# Fitting a nanobody to a charged helical surface

How does a binder grip a surface where charged side chains stand beside small hydrophobic patches? Covering nonpolar atoms is generally favorable, but burying a charge without a partner is costly. This site on a RelE/ParE family toxin, from a type II toxin-antitoxin system of Anaerolineae, presents both, mostly on helices.

Target sequence: MAQEVRSVKYRVVYTPQAEKSLEKLADKAPQIAKDILGKIEWLAEKTDEIHHERLRGHRDFSLHCGQYRILYLWDRKGGKIIIELIGKHDEVYHKLRR

Starting nanobody: DVQLVESGGGVVQPGGSLRLSCVASGYDISHLSVGWYRQAPGKEREKVAHIHTSGDTEYADSAKGRFTISRDESKNTVYLQMNSLRPEDTAAYYCRAFVIPEVEIYWGQGTLVTVSS

Modelled complex:
Amino acid sequence: MAQEVRSVKYRVVYTPQAEKSLEKLADKAPQIAKDILGKIEWLAEKTDEIHHERLRGHRDFSLHCGQYRILYLWDRKGGKIIIELIGKHDEVYHKLRR
Amino acid sequence: DVQLVESGGGVVQPGGSLRLSCVASGYDISHLSVGWYRQAPGKEREKVAHIHTSGDTEYADSAKGRFTISRDESKNTVYLQMNSLRPEDTAAYYCRAFVIPEVEIYWGQGTLVTVSS
């Protein structure tokens, strides 16, 4: 019997900050918002199959969508991806430094 | 399509309370980022309260300490509890939902709140 590889789809959770970024993009640049959401869905579907690129010195992982960065936490036990920040490079790193 | 139906508006005396309801259909409320907005005659529509998909809440300065937004997932409903009402709170109140996976915004048709003696 061929081994069936089942793609375990992770549940996606958004922080309020990530939510606000998406809502602002939906208003000002809806295609960019749709591209970002498509990348997040790809991440949720392929979480166990891909290489996750970790930010040096942080616990967060980073995903690229054009000029935008999607910072997330991978909760393997909970089966979820927590989207923490969405923004351009400088915006994301500024918020990480507190 | 998502539909939002507000209810619970009415006429109340200053200092009174009202609870507004926003019933969603066509989508699970847990995936909606929902805000309550109001528009008084001659004024621009303003956000008064918001509940994120995470459950975190935010309030306008004019509403802090008096209004509470909450949701009941079993009834697919978001509430706005309004206490210590003032004449300045008189407005049409609207529910607005941002549907994150769809990048879509929906509005309810509104419910009228009148605060007068």
């Amino acid at each position: 019997m061929a081994q069936e590889v089942r793609s375990v789809k992770y549940r996606v959770v958004y922080t309020p900050q990530a939510e606000k970024s998406l809502e602002k993009l939906a208003d000002k640049a809806p295609q960019i918002a749709k591209d970002i959401l498509g990348k997040i869905e790809w991440l949720a579907e392929k979480t166990d199959e891909i290489h996750h690129e970790r930010l040096r010195g942080h616990r967060d992982f980073s995903l690229h969508c054009g000029q935008y960065r999607i910072l997330y936490l991978w909760d393997r036990k909970g089966g979820k991806i927590i989207i923490e920040l969405i923004g351009k490079h400088d915006e994301v790193y500024h918020k990480l430094r507190r | 399509d998502v539909q939002l139906v507000e209810s619970g508006g009415g006429v109340v005396q200053p200092g009174g309370s009202l609870r507004l309801s926003c019933v969603a259909s066509g989508y699970d409320i847990s995936h909606l980022s929902v805000g309550w907005y109001r528009q008084a005659p001659g004024k621009e529509r303003e956000k008064v309260a918001h509940i994120h998909t995470s459950g975190d809440t935010e309030y306008a300065d004019s509403a802090k300490g008096r209004f509470t937004i909450s949701r009941d997932e079993s009834k697919n409903t978001v509430y706005l509890q309004m206490n210590s009402l003032r004449p300045e709170d008189t407005a049409a109140y609207y529910c607005r939902a941002f549907v994150i996976p769809e990048v879509e915004i929906y509005w309810g048709q509104g419910t009228l709140v009148t605060v007068s003696s």

Numbering is sequential along each chain, with no antibody scheme. Nothing here is measured in the lab: every structure is predicted, and every effect is judged from the computed interface.

Initially, the nanobody's S33 (CDR1), H52 and T53 (CDR2) hydrogen-bond to target E19, while its E58 and R96 pair with target K20 and E23. CDR3 residues F98, I100 and V103 supply nonpolar packing. Substitutions always belong to the nanobody, and each variant is compared with the parent, the best design so far.

## 1. H52F and E102R

With H52F and E102R, the modelled interface improves. F52 gives up histidine's hydrogen bond to target E19 but still rests against P16, E19 and K20, whose aliphatic carbons suit a nonpolar ring. Position 102 makes no steady contact before or after, while the nanobody's R96 gains a salt bridge to target D27. Neither substitution can be credited alone; both are carried forward.

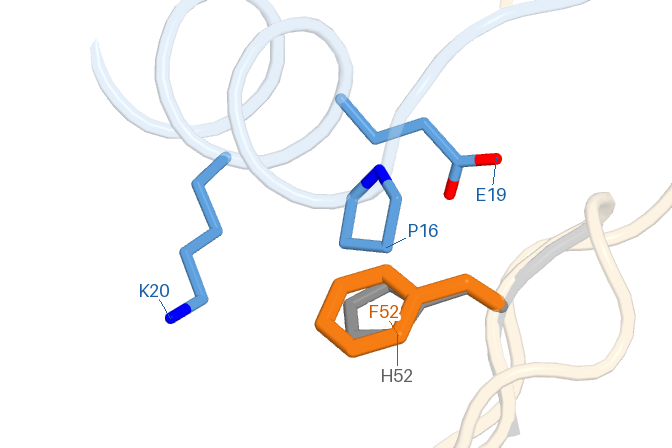
H52F beside target P16, E19 and K20, with the old side chain gray, the new one orange and target residues blue. These views use one predicted model apiece and draw its polar contacts as dashes; the text follows the consensus of the predictions, so the two can differ.

## 2. S33P and F52Y

Computed binding holds roughly steady with S33P and F52Y. Proline replaces serine's hydrogen bond to target E19 with packing, and tyrosine covers the same residues as phenylalanine. Both seem tolerated, but the parent stays.

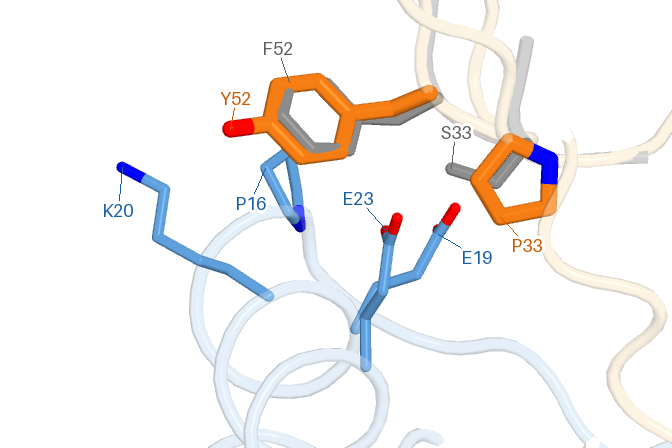
F52Y and S33P with target P16, E19, K20 and E23.

## 3. D56T and F98P

The D56T, F98P variant is expected to be a much weaker binder. T56 still touches target P16, but P98 loses phenylalanine's hold on target L22, E23 and A26. Removing that broad nonpolar face is the likelier cause.

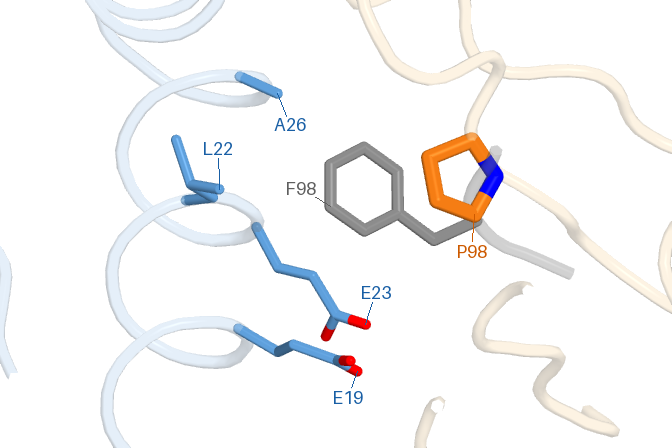
F98P with target E19, L22, E23 and A26.

## 4. T53S and I105G

T53S with I105G sends computed binding sharply down. The nanobody shifts, and position 53 hydrogen-bonds to target E23 instead of E19. G105 loses a marginal contact with target D27. Threonine's methyl group may help hold the original placement, though glycine could also loosen CDR3.

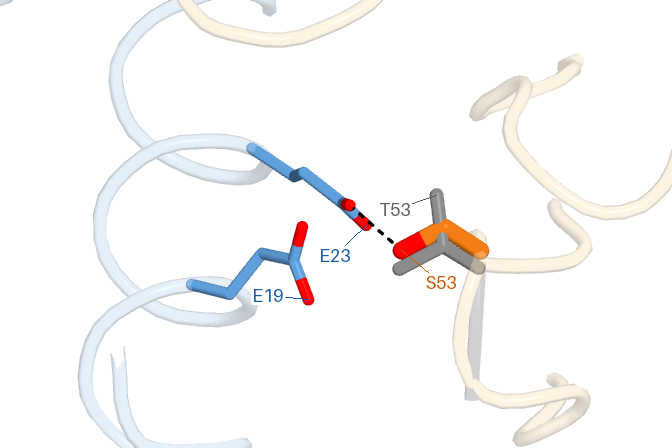
T53S with target E19 and E23, the old binder laid onto the new pose.

## 5. T53N, R96N, I100D and V103L

The modelled interface deteriorates severely under T53N, R96N, I100D and V103L. No reliable placement emerges, so explanations are tentative. Asparagine lacks the charge R96 offers target E23 and D27, and aspartate brings negative charge where isoleucine meets target Y14, E19 and L37.

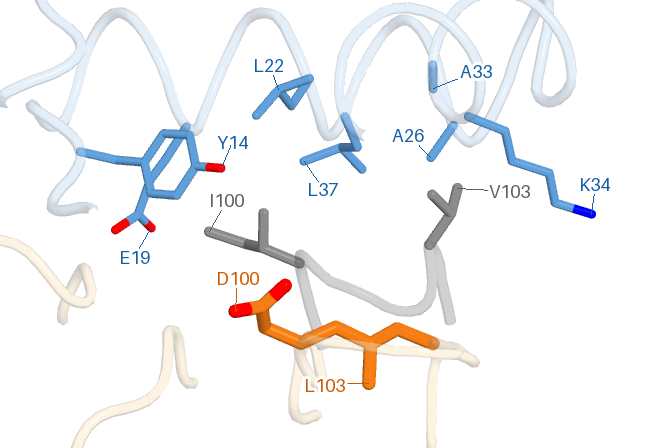
V103L and I100D laid onto the parent's pose, near target Y14, E19, A26 and L37.

## 6. F52L and S54H

Combining F52L and S54H gives what is expected to be a far weaker binder. Leucine loses the ring's contact with target P16. H54 reaches P16 and hydrogen-bonds to the target's Y14 backbone, but the nanobody's S33 switches from target E19 to E23. New hydrogen bonds apparently cannot offset the altered fit.

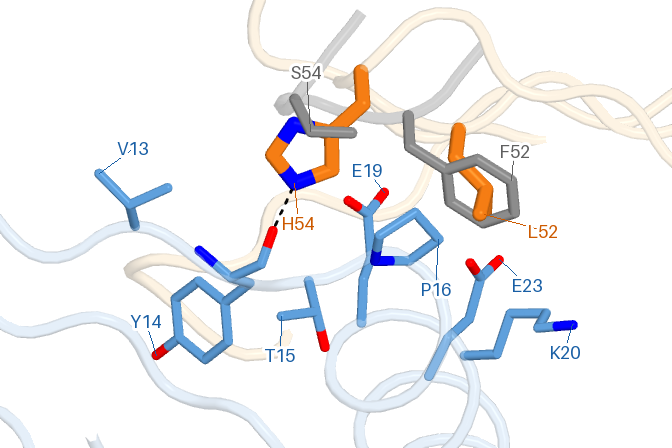
F52L and S54H with target Y14, P16, E19 and K20.

## 7. F52Y and F98L

For F52Y with F98L, computed binding goes down steeply. L98 retains target E23 and A26 but loses L22, and Y52 leaves target P16. Since variant 2 tolerates tyrosine, suspicion falls on the smaller side chain at 98.

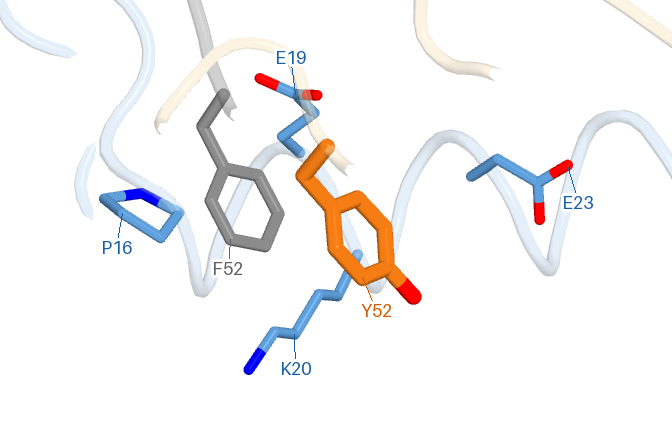
F52Y with target P16, E19, K20 and E23.

## 8. F98L and V103F

F98L and V103F make the modelled interface deteriorate greatly. L98 now touches only target E23. The bulky F103 reaches target P30 but leaves K34, and the nanobody's E58 loses its salt bridge to target K20. A ring at 103 does not appear to replace one at 98.

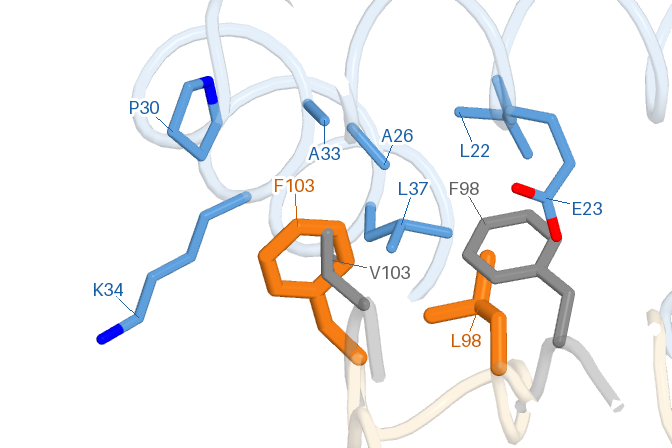
V103F and F98L with target L22, E23, A26, P30 and K34.

## 9. S33T, S54A, E58P and F98Y

A much weaker binder is expected from S33T, S54A, E58P and F98Y. The predicted placement is too uncertain to assign blame. Proline removes target K20's charged partner and may distort the nanobody's backbone, while tyrosine could push a hydroxyl into the patch around target L22.

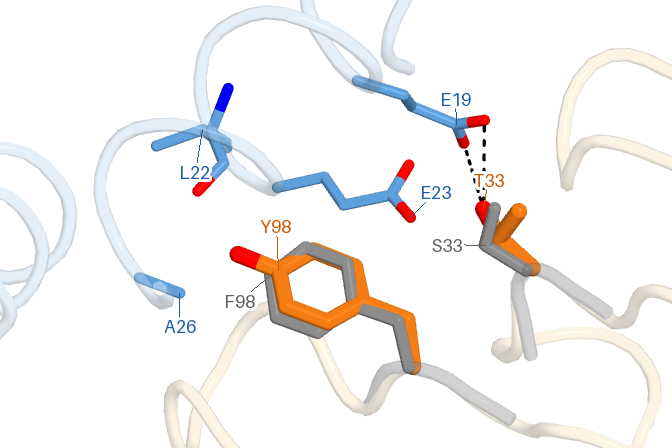
F98Y and S33T with target E19, L22, E23 and A26.

## 10. S54V and I105L

Computed binding goes up with S54V and I105L. Both original residues only graze the target. Now V54 sits against target P16, and L105, branching farther from the backbone than isoleucine, reaches target E23, A26 and D27. Added nonpolar coverage plausibly explains the gain, and the pair enters the parent.

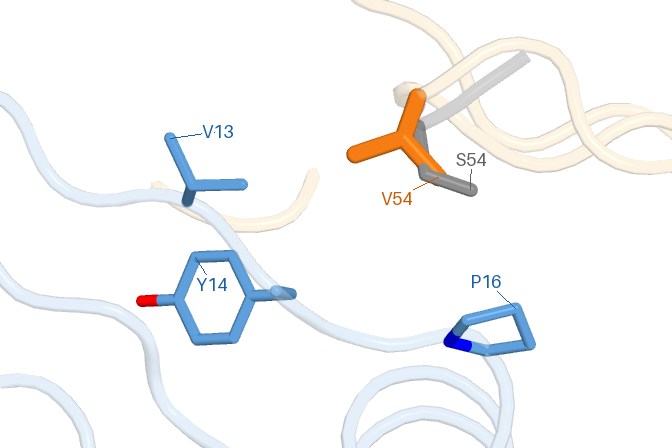
S54V with target V13, Y14 and P16.

## 11. F52D and E58L

Under F52D and E58L, the modelled interface deteriorates badly, leaving no trustworthy pose. Aspartate would replace a packing ring with negative charge beside target E19, and leucine cannot form a salt bridge with target K20. Either could be damaging.

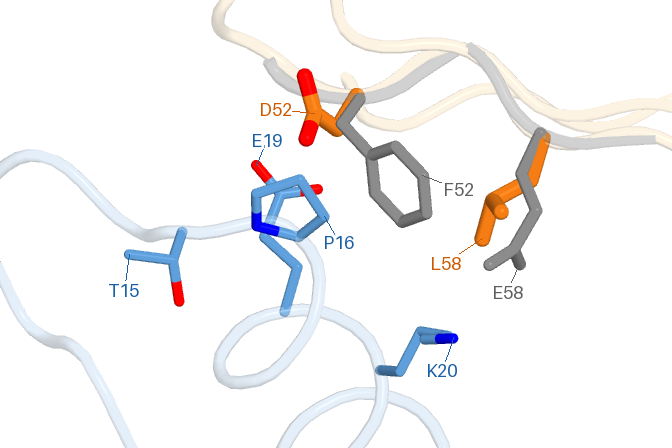
F52D and E58L laid onto the parent's pose, near target P16, E19 and K20.

## 12. T53K and F98H

T53K plus F98H is expected to be a far weaker binder, and its placement is uncertain. Lysine might seem suited to target E19, but it sacrifices threonine's short-range hydroxyl bond. Histidine offers target L22 and A26 a smaller, more polar ring.

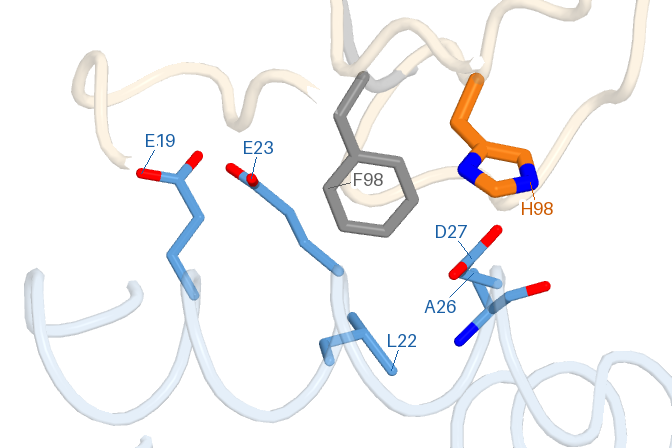
F98H with target E19, L22, E23, A26 and D27.

## 13. F52Y and F98E

Computed binding drops heavily with F52Y and F98E. Glutamate sets a like charge near target E23, where phenylalanine packs in the parent. The nanobody shifts, Y52 leaves target K20, and R96 loses its salt bridge to target E23. Repulsion and lost packing at 98 are the probable causes.

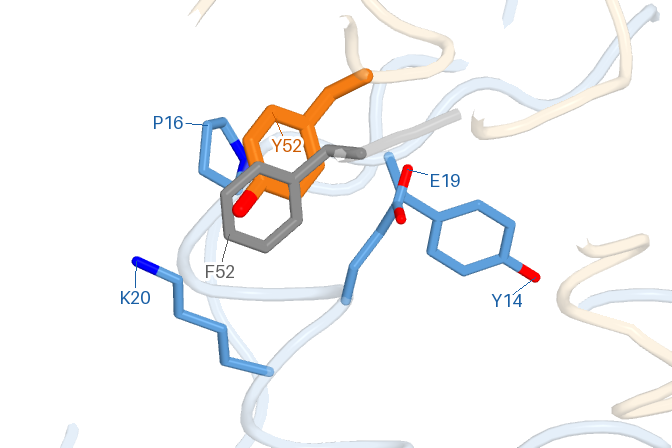
F52Y with target Y14, P16, E19 and K20.

## 14. I29V, I100P, P101A and V103A

The modelled interface improves with I29V, I100P, P101A and V103A. Position 29 remains away from the target, and 101 still only brushes target L37. P100 keeps target Y14 and E19 but loses L37, while A103 retains only target A33.

Meanwhile, the nanobody's S33 and F98 gain packing against target E19, and its R102 backbone hydrogen-bonds to target K34. Moving the proline and trimming side chains may let CDR3 settle better. All these substitutions are carried forward, their separate contributions unknown.

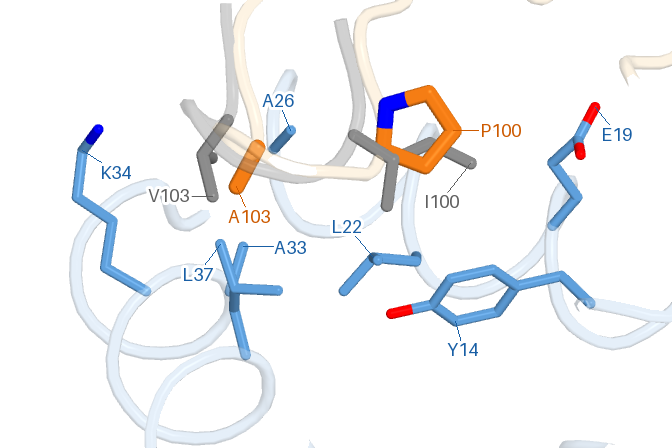
V103A and I100P with target Y14, E19, A33, K34 and L37.

## 15. S33G and D56N

S33G and D56N leave computed binding essentially unchanged, so the parent is retained. Glycine hardly reaches target E19, and asparagine meets target P16 as aspartate does. Neither the hydroxyl at 33 nor the charge at 56 seems essential.

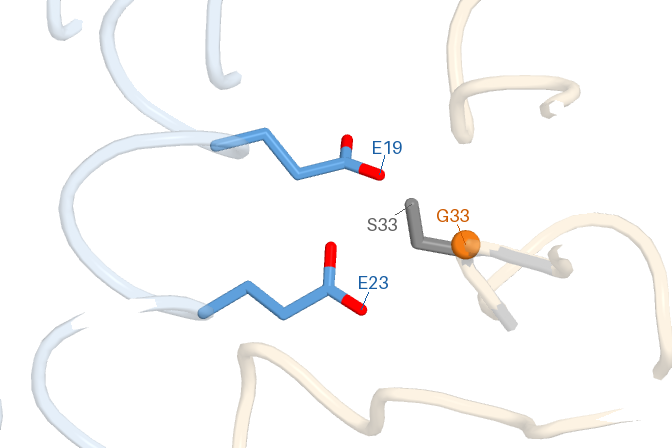
S33G with target E19 and E23.

## 16. V54A and R96F

With V54A and R96F, the nanobody is expected to be a much weaker binder. Alanine falls short of target P16, and phenylalanine forfeits the salt bridges to target E23 and D27. The nanobody's E104 also loses its pairing with target K34. Lost packing and unpartnered charges probably both matter.

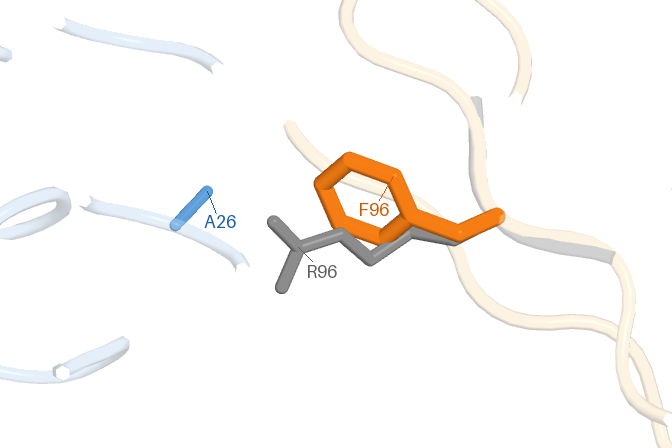
R96F with target A26, the old binder laid onto the new pose.

## 17. S33D, R96L, P100A and R102V

S33D, R96L, P100A and R102V bring a large fall in computed binding. D33 adds negative charge near target E19 and E23 just as L96 removes positive charge, a likely electrostatic penalty. A100 keeps target Y14 but loses E19. V102 preserves the hydrogen bond to target K34, which uses the nanobody's backbone.

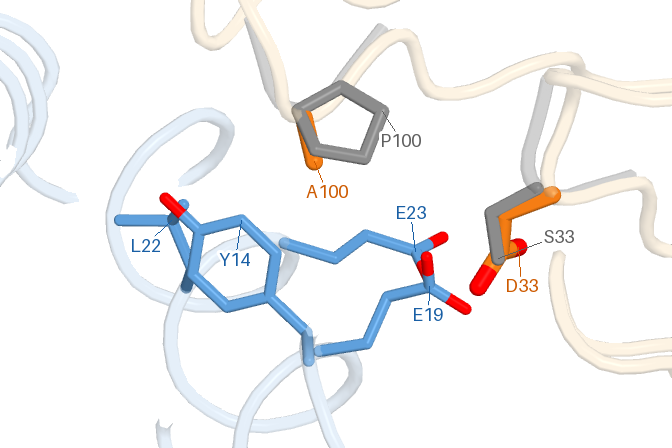
P100A and S33D with target Y14, E19, L22 and E23.

## What this target wants

The best design is variant 14, which also carries the substitutions of variants 1 and 10. Its interface is confidently modelled, and it is expected to be a far stronger binder than the start.

Final nanobody: DVQLVESGGGVVQPGGSLRLSCVASGYDVSHLSVGWYRQAPGKEREKVAHIFTVGDTEYADSAKGRFTISRDESKNTVYLQMNSLRPEDTAAYYCRAFVPARAELYWGQGTLVTVSS

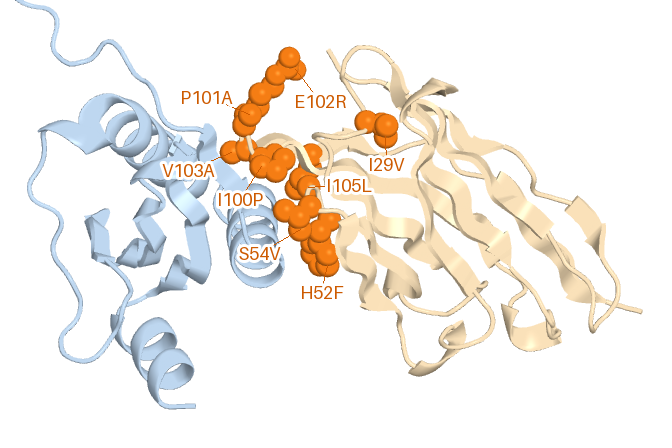
The final complex, with the target pale blue, the nanobody pale orange and side chains that differ from the start as orange spheres.

Because substitutions come in groups, preferences at single positions are inferences. The predictions favor phenylalanine at nanobody position 98, over target L22 and A26, and an aromatic ring at 52, over target P16 and K20. Around these, they favor T53 hydrogen-bonding to target E19, R96 pairing with target E23 and D27, and E58 and E104 meeting target K20 and K34. The nanobody's V54 and L105 extend the nonpolar coverage, while its compact P100 and A103 suit the stretch from target Y14 to A33.

Positions 33 and 56 appear to allow some small, neutral alternatives. The predictions argue against replacing F98 or T53, removing the charged partners, or placing acidic side chains near target E19 and E23.